# Side-chain swaps in a minibinder against a very-short-patch-repair endonuclease

The binder covers a mixed surface on an alphaproteobacterial very-short-patch-repair endonuclease: a helix where small nonpolar residues lie among charged ones, a strand bearing a tryptophan, and a further helical patch edged with aspartates. The 79-residue binder has three helices and meets this surface mainly with the first two.

Target sequence: MVKLARQLRKRMTPHEVRLWSRLKTWRAEGFVFRRQAPLGRYIVDFVCFTPKLVIELDGGQHSLDDHRAADAIRDAWLEDQGFRVLRIWNMDVHNNMDGVLIAIRDALEAGLRDMRR

Starting binder: NALLEAYERLRRYAARQIARNKEVVAKYKNSPSGPYYRRTLAYHQSYYALMDRLVKEEREIIRRGGGHDSEERREALLQ

The predicted pose of the binder on its target:
């Protein structure tokens, strides 16, 4: 029962859960993230709309040419829609969460600057 | 050729990402985020190399198959 229910809720990887636990606390600072959000034809791991930032978690196992091309097509389209796209590596979520959070904060601050121009 | 054009667009996108990430690698070299930014730069550099290879391969395919239309061949500059 527990194992089956866990498999049915397998929309978020452990790394996504770990990152979400930190991002959700930033609502108090005015940064509201949505999980598994539809944007056009894509479902993104995390999105903030003010400023426009998409976060995509990547395990690095997508080294096949087709997967990398698909990632880039997706990322370019998202940027055409006004989103900054930040690709975060699963290994950094595991081994360097402080570095990840600094990078996300920097991207949010850059997005706020873009809005004021 | 739509495929070639797509690869060229993706190569330009990769070039923009490399430029952006070089800036943040320099800015954050002593930060906990430094290792992350260096990895991200390397990813985009590798992606640019892949797109550059695909552009070159597709151009070669077009050159080899372009002999079916003599009008198009007359418009082509010497290779």
């Amino acid at each position: 029962m527990v194992k089956l229910a866990r498999q049915l809720r397998k929309r978020m990887t452990p790394h996504e859960v770990r990152l979400w636990s930190r991002l959700k606390t930033w609502r108090a600072e005015g940064f509201v993230f949505r999980r598994q959000a539809p944007l056009g034809r894509y479902i993104v791991d995390f999105v903030c709309f003010t400023p426009k930032l998409v976060i995509e978690l990547d395990g690095g196992q997508h080294s096949l040419d087709d997967h990398r091309a698909a990632d880039a097509i997706r990322d370019a389209w998202l940027e055409d829609q006004g989103f900054r796209v930040l690709r975060i590596w699963n290994m950094d979520v595991h081994n360097n969460m402080d570095g990840v959070l600094i990078a996300i904060r920097d991207a949010l601050e850059a997005g706020l600057r873009d809005m004021r121009r | 050729n739509a495929l070639l054009e797509a690869y060229e667009r993706l190569r330009r996108y990769a070039a923009r990402q490399i430029a952006r990430n070089k800036e943040v690698v320099a800015k954050y070299k002593n930060s906990p985020s430094g290792p992350y930014y260096r990895r991200t730069l390397a990813y985009h550099q590798s992606y640019y190399a892949l797109m550059d290879r695909l552009v070159k391969e597709e151009r070669e395919i077009i050159r080899r198959g372009g002999g079916h239309d003599s009008e198009e061949r007359r418009e082509a500059l010497l290779q």

All structures and effects on binding here are computed predictions, not measurements. Each candidate carries one swap made on the template, meaning the best design so far, and is compared with it.

## Candidate 1: L10F

Consider L10F: predicted affinity falls far below the template's. Binder Leu10, in helix 1, rests against target Ala72 and Ile73. With phenylalanine the binder cannot be placed reliably, so there are no new contacts to read. The ring is plausibly too bulky to fit against the target helix. The starting design remains the template.

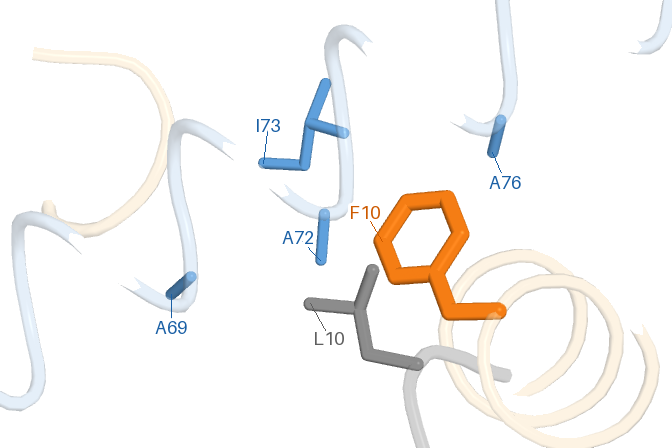
L10F is shown with the old side chain in gray, the new one in orange, and target Ala69, Ala72, Ile73 and Ala76 in blue. In every panel, a dashed line is a polar contact in that particular model; the text goes by what most predictions agree on, which may be fewer bonds.

## Candidate 2: S33A

Computed affinity following S33A turns out higher. In binder helix 2, serine and alanine both lie against target Gly99 and Ile102. That spot offers a hydroxyl no side-chain partner, so a plain methyl probably suits it better. Nearby, binder Lys27 gains a salt bridge to target Asp106, and binder Tyr28 settles against target Ile102. S33A enters the template.

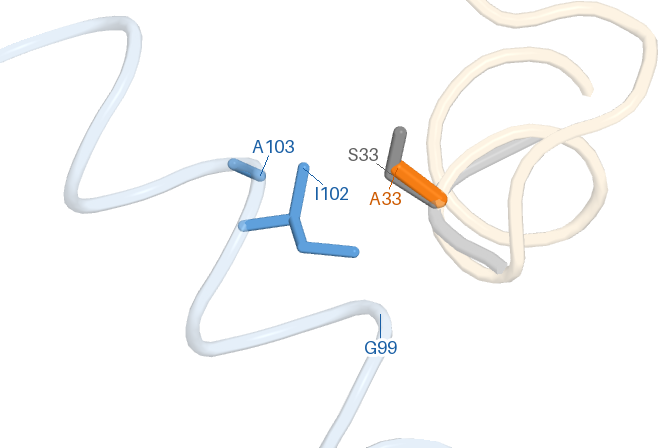
S33A appears with target Gly99, Ile102 and Ala103.

## Candidate 3: S46E

The S46E swap seems to do nothing for predicted binding. Binder Ser46, in helix 2, hydrogen-bonds to target Arg68, while glutamate lies along that arginine and forms a salt bridge. One polar link replaces another, apparently at similar value, and serine stays.

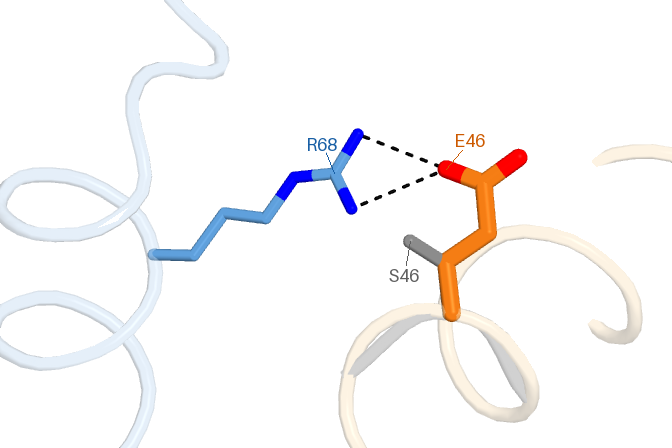
S46E is drawn beside target Arg68.

## Candidate 4: Y47Q

According to the structural model, Y47Q increases binding. Binder Tyr47, in helix 2, leans on target Arg68 and Ala72. Glutamine instead hydrogen-bonds to both the backbone and side chain of Arg68, suggesting that a slim, flexible amide suits this spot better than a ring. Binder Ser46 also gains a backbone hydrogen bond with that arginine, and binder Tyr37 a hydrogen bond to target Asp106. Y47Q joins S33A in the template.

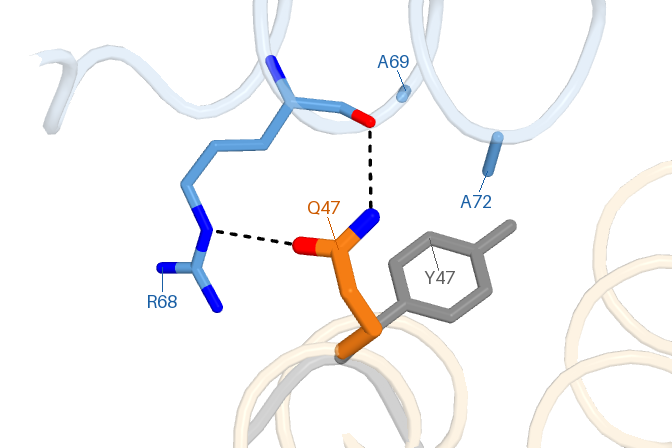
Target Arg68, Ala69 and Ala72 accompany Y47Q.

## Candidate 5: Y13I

Against the target, the Y13I form is predicted to perform on a par with the template. Binder Tyr13, in helix 1, covers target Asp75, Ala76 and Glu79, whereas isoleucine only grazes the last two. Salt bridges from binder Arg16 and Arg20 to target Glu79 disappear, as does that from binder Lys27 to target Asp106. A new one between binder Arg9 and target Asp80 may partly compensate. Tyrosine stays.

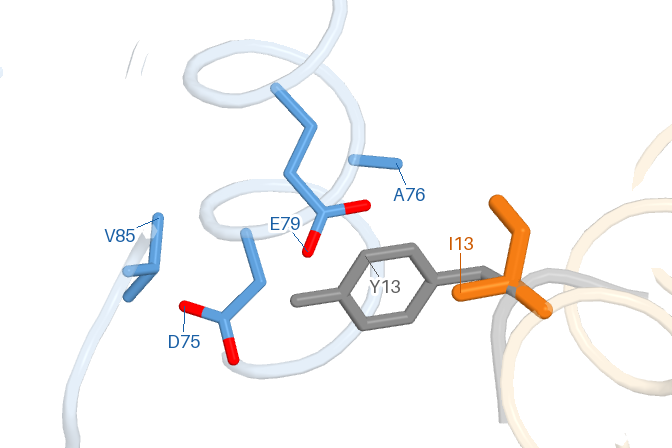
Y13I is shown with target Asp75, Ala76, Glu79 and Val85.

## Candidate 6: L77K

With L77K, modelled affinity is neither raised nor lowered. Binder Leu77, in helix 3, touches target Ile73. Lysine gives up that nonpolar contact and merely brushes target Asp66, so the leucine contact appears to contribute little. The swap is set aside.

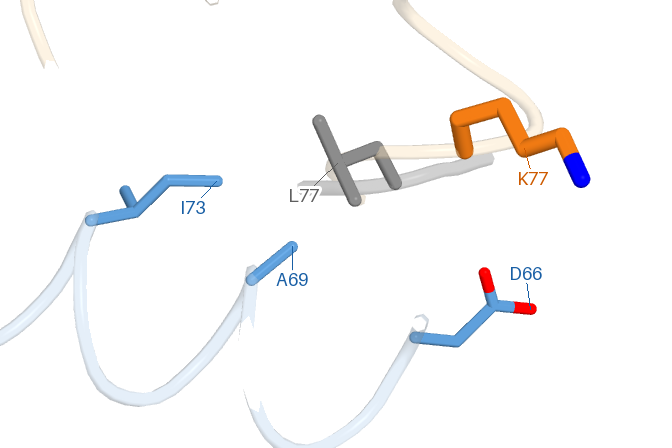
L77K appears with target Asp66, Ala69 and Ile73.

## Candidate 7: L50R

Predicted affinity following L50R turns out essentially unchanged. Binder Leu50, in helix 2, lies against target Asp65 and Arg68. Arginine forms a salt bridge with the aspartate but brings positive charge up against Arg68, which loses hydrogen bonds with binder Ser46 and Gln47 while gaining contact with binder Tyr43. Gains and costs may cancel, and leucine stays.

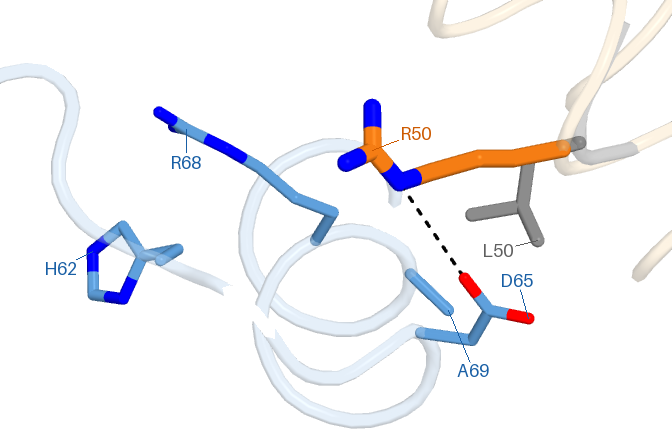
L50R is drawn with target His62, Asp65, Arg68 and Ala69.

## Candidate 8: R53H

The R53H swap seems to make no difference to computed binding. Binder Arg53, in helix 2, forms a salt bridge with target Asp65, while histidine finds no lasting partner. The hydrogen bond from binder Tyr37 to target Asp106 also goes. An ion pair at the rim may be worth little because water competes for both charges. The template keeps arginine.

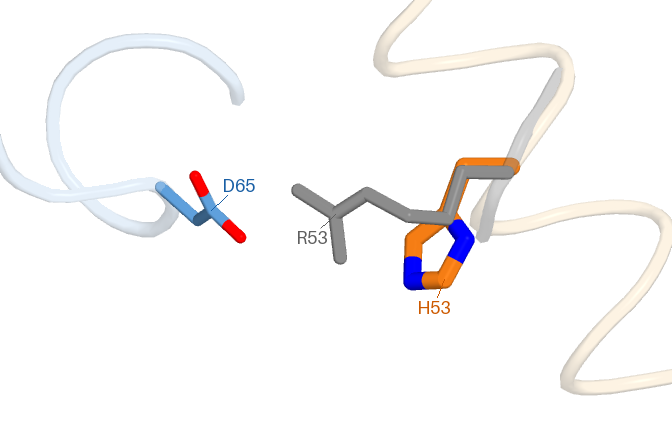
R53H is shown alongside target Asp65.

## Candidate 9: Y13F

According to the model, Y13F leaves binding unaffected. Phenylalanine covers target Asp75, Ala76 and Glu79 as tyrosine does, so the hydroxyl looks dispensable. Binder Arg16 loses its salt bridge to target Glu79, and binder Tyr37 its hydrogen bond to target Asp106, without evident cost. The template stands.

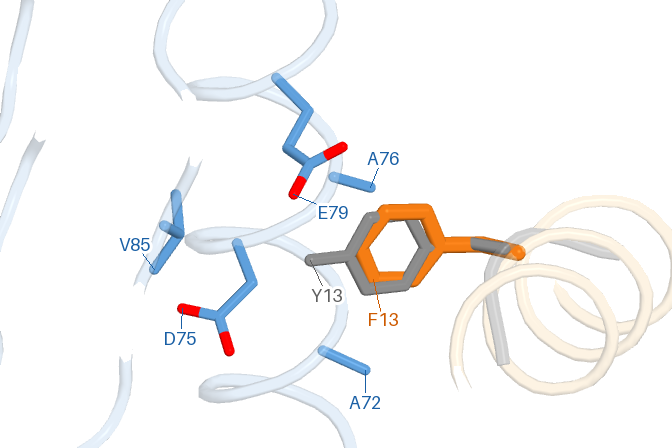
Y13F appears with target Ala72, Asp75, Ala76, Glu79 and Val85.

## Candidate 10: Y28F

The Y28F form is expected to bind about as well as the template. In binder helix 1, either ring lies against target Ile102 and Asp106. The aspartate loses its hydrogen bonds from binder Tyr28 and Tyr37, which suggests that neither adds much. The swap is not kept.

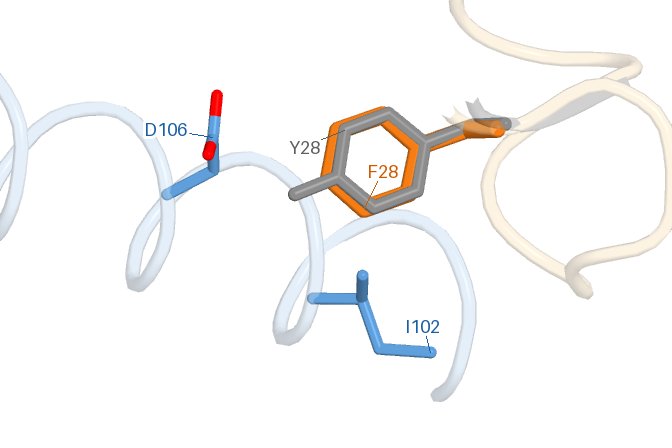
Target Ile102 and Asp106 accompany Y28F.

## Candidate 11: P32T

Consider P32T: predicted affinity holds level. In the binder loop before helix 2, threonine keeps proline's backbone hydrogen bond to target Asn96 but not its contacts with target Asp98 and Ile102. Binder Tyr37 again lets go of target Asp106. The backbone may matter more than the side chain here. Proline stays.

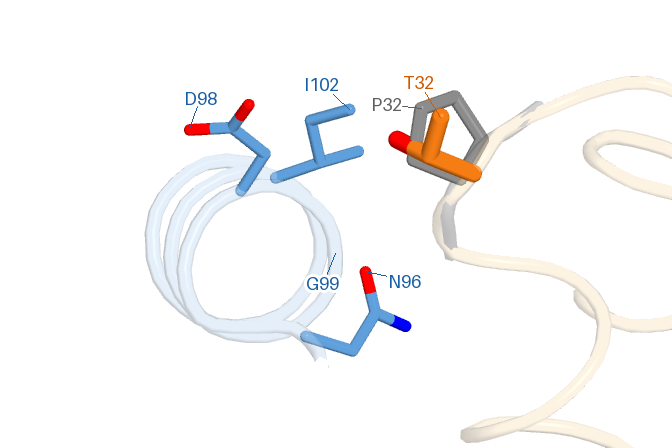
P32T is drawn with target Asn96, Asp98, Gly99 and Ile102.

## Candidate 12: P35Q

Modelled affinity after P35Q comes out about the same. Early in binder helix 2, proline and glutamine each only skim target Asn96. Contacts lapse between binder Lys27, Pro32 and Ala33 and target Asp106, Ile102 and Gly99, respectively. The contacts do not explain why these losses cost nothing. The template is unchanged.

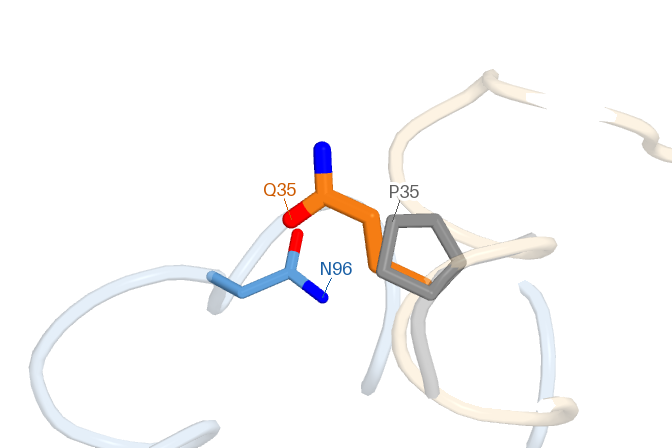
P35Q is shown beside target Asn96.

## Candidate 13: R20D

In the prediction, R20D seems neither to help nor to hurt. Binder Arg20, in helix 1, pairs with target Glu79 but also sits near the positive charge of target Arg84. Aspartate engages neither consistently, so an attraction and a repulsion may vanish together. Arginine stays.

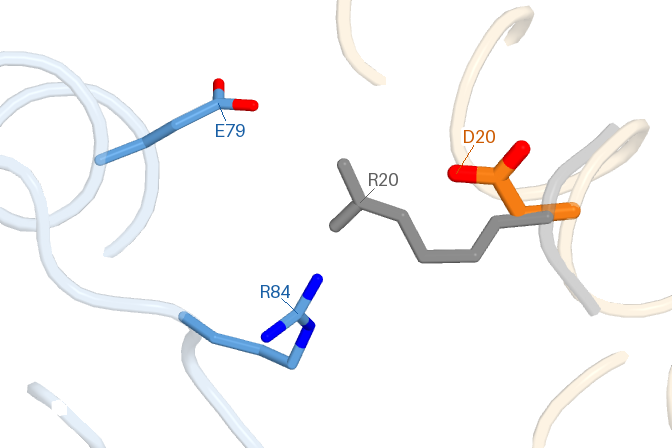
R20D appears with target Glu79 and Arg84.

## Candidate 14: L10V

The structural model finds binding unaffected by L10V. Valine keeps leucine's contacts with target Ala72 and Ile73, while binder Leu77 and Leu78 gain contacts with target Asp66 and Arg41, respectively. A shorter branched side chain apparently fits but brings no clear advantage, and the swap is dropped.

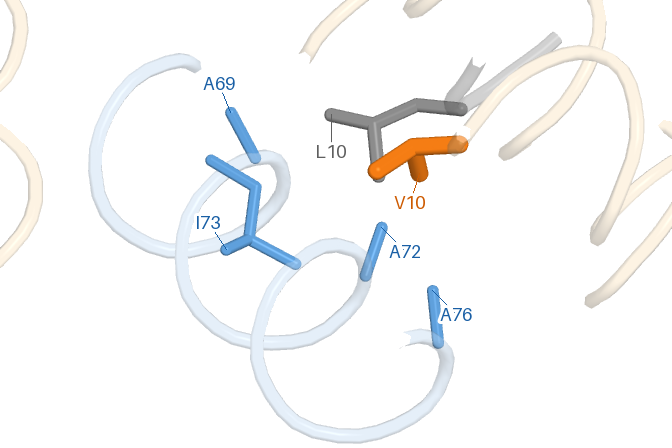
L10V is drawn with target Ala69, Ala72, Ile73 and Ala76.

## Candidate 15: R20T

The R20T form matches the template in computed binding. Threonine gives up the salt bridge to target Glu79, escapes target Arg84 and makes no persistent contact. A neutral residue thus fares like an acidic one, suggesting that charge here matters little. The template stands.

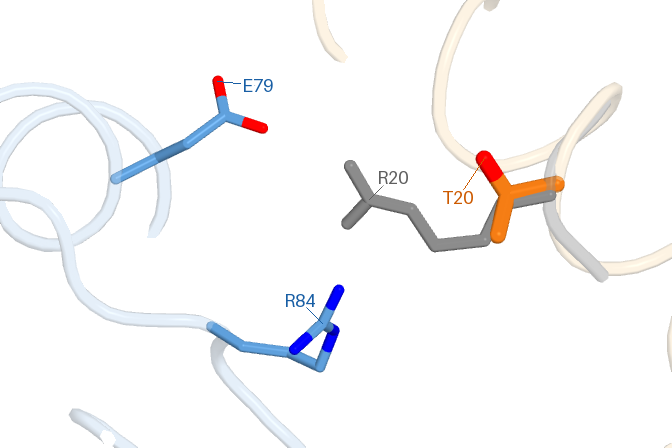
Target Glu79 and Arg84 accompany R20T.

## Candidate 16: V24R

With V24R, predicted affinity neither rises nor falls. Binder Val24, in helix 1, scarcely reaches target Asp106. Arginine forms a salt bridge there, but binder Lys27 loses its own, and the new charge lies near target Arg113. This looks like an exchange of partners without net benefit, and valine stays.

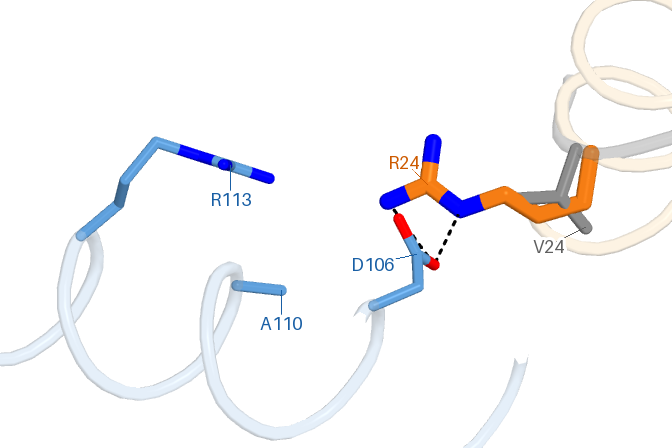
V24R is shown with target Asp106, Ala110 and Arg113.

## Candidate 17: L50W

Computed affinity following L50W turns out unchanged. Tryptophan keeps leucine's contacts, hydrogen-bonds to target Asp65 and extends to target Ala69, while binder Tyr43 reaches target His62. In return, binder Met51, Arg53 and Tyr37 lose their links to target Ala69, Asp65 and Asp106, respectively. The large ring seems mostly to take over its neighbours' work and is not kept.

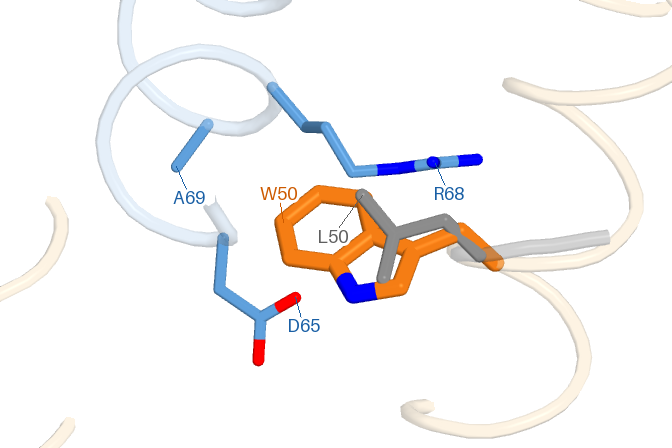
L50W appears with target Asp65, Arg68 and Ala69.

## Candidate 18: R20A

The R20A swap seems to do nothing to modelled binding. Alanine is too short to engage target Glu79 or Arg84, and binder Tyr37 loses its hydrogen bond to target Asp106. As with aspartate and threonine, the likely reading is that the arginine gives little net benefit. The template is retained.

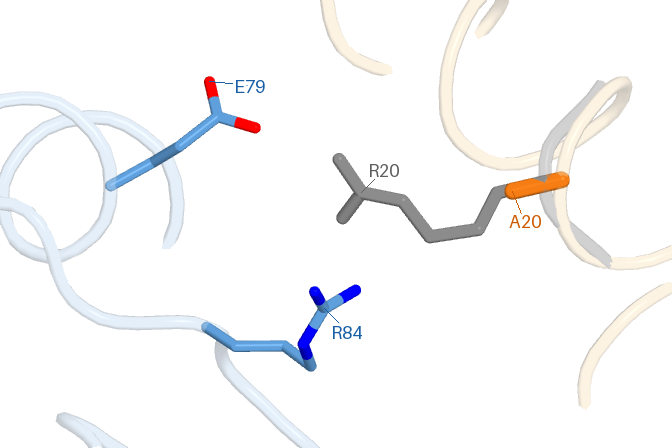
R20A is drawn with target Glu79 and Arg84.

## Candidate 19: L10A

According to the structural model, L10A increases binding. Alanine still touches target Ala72 and Ile73. Binder Ala6 and Tyr7 now also meet that isoleucine, and binder Met51 reaches target Ala72. The small methyl plausibly lets the helices sit closer, which fits the level result for valine and the large loss with phenylalanine. L10A enters the template.

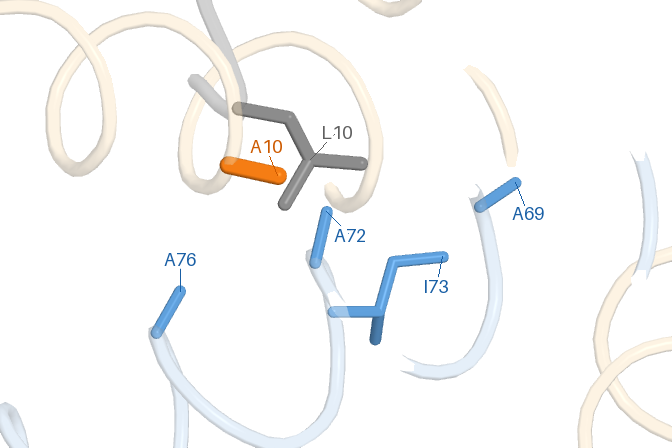
L10A is shown with target Ala69, Ala72, Ile73 and Ala76.

## The resulting design

The best design overall combines S33A, Y47Q and L10A. It ranks far above the start in predicted binding, and its interface is modelled with confidence.

Final binder: NALLEAYERARRYAARQIARNKEVVAKYKNSPAGPYYRRTLAYHQSQYALMDRLVKEEREIIRRGGGHDSEERREALLQ

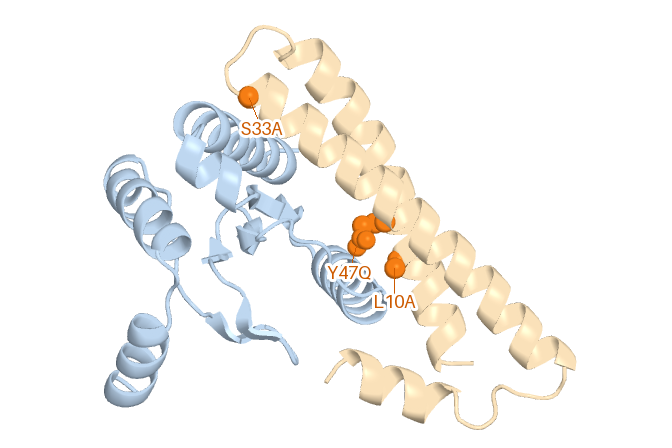
The whole final complex shows the target in pale blue and the binder in pale orange, with side chains that differ from the start as orange spheres.

## What this target wants from a binder

The predictions favor small nonpolar side chains at two places where the binder meets target helices: alanine at binder position 10, against target Ala72 and Ile73, and at binder position 33, against target Gly99 and Ile102. At binder position 47 they favor a glutamine that hydrogen-bonds to target Arg68.

In the middle of the modelled interface, binder Tyr36 and Tyr43 lie against target Arg87 and Trp89, binder Thr40 hydrogen-bonds to that tryptophan, and binder Arg39 pairs with target Asp92. These aromatic and polar residues appear to anchor the complex, although no swap tests them.

Binder positions 13, 20, 24, 28, 32, 35, 46, 50, 53 and 77 tolerate the replacements tried, and new salt bridges from positions 24, 46 and 50 bring no predicted gain. What the predictions most clearly disfavor is a bulky ring at binder position 10.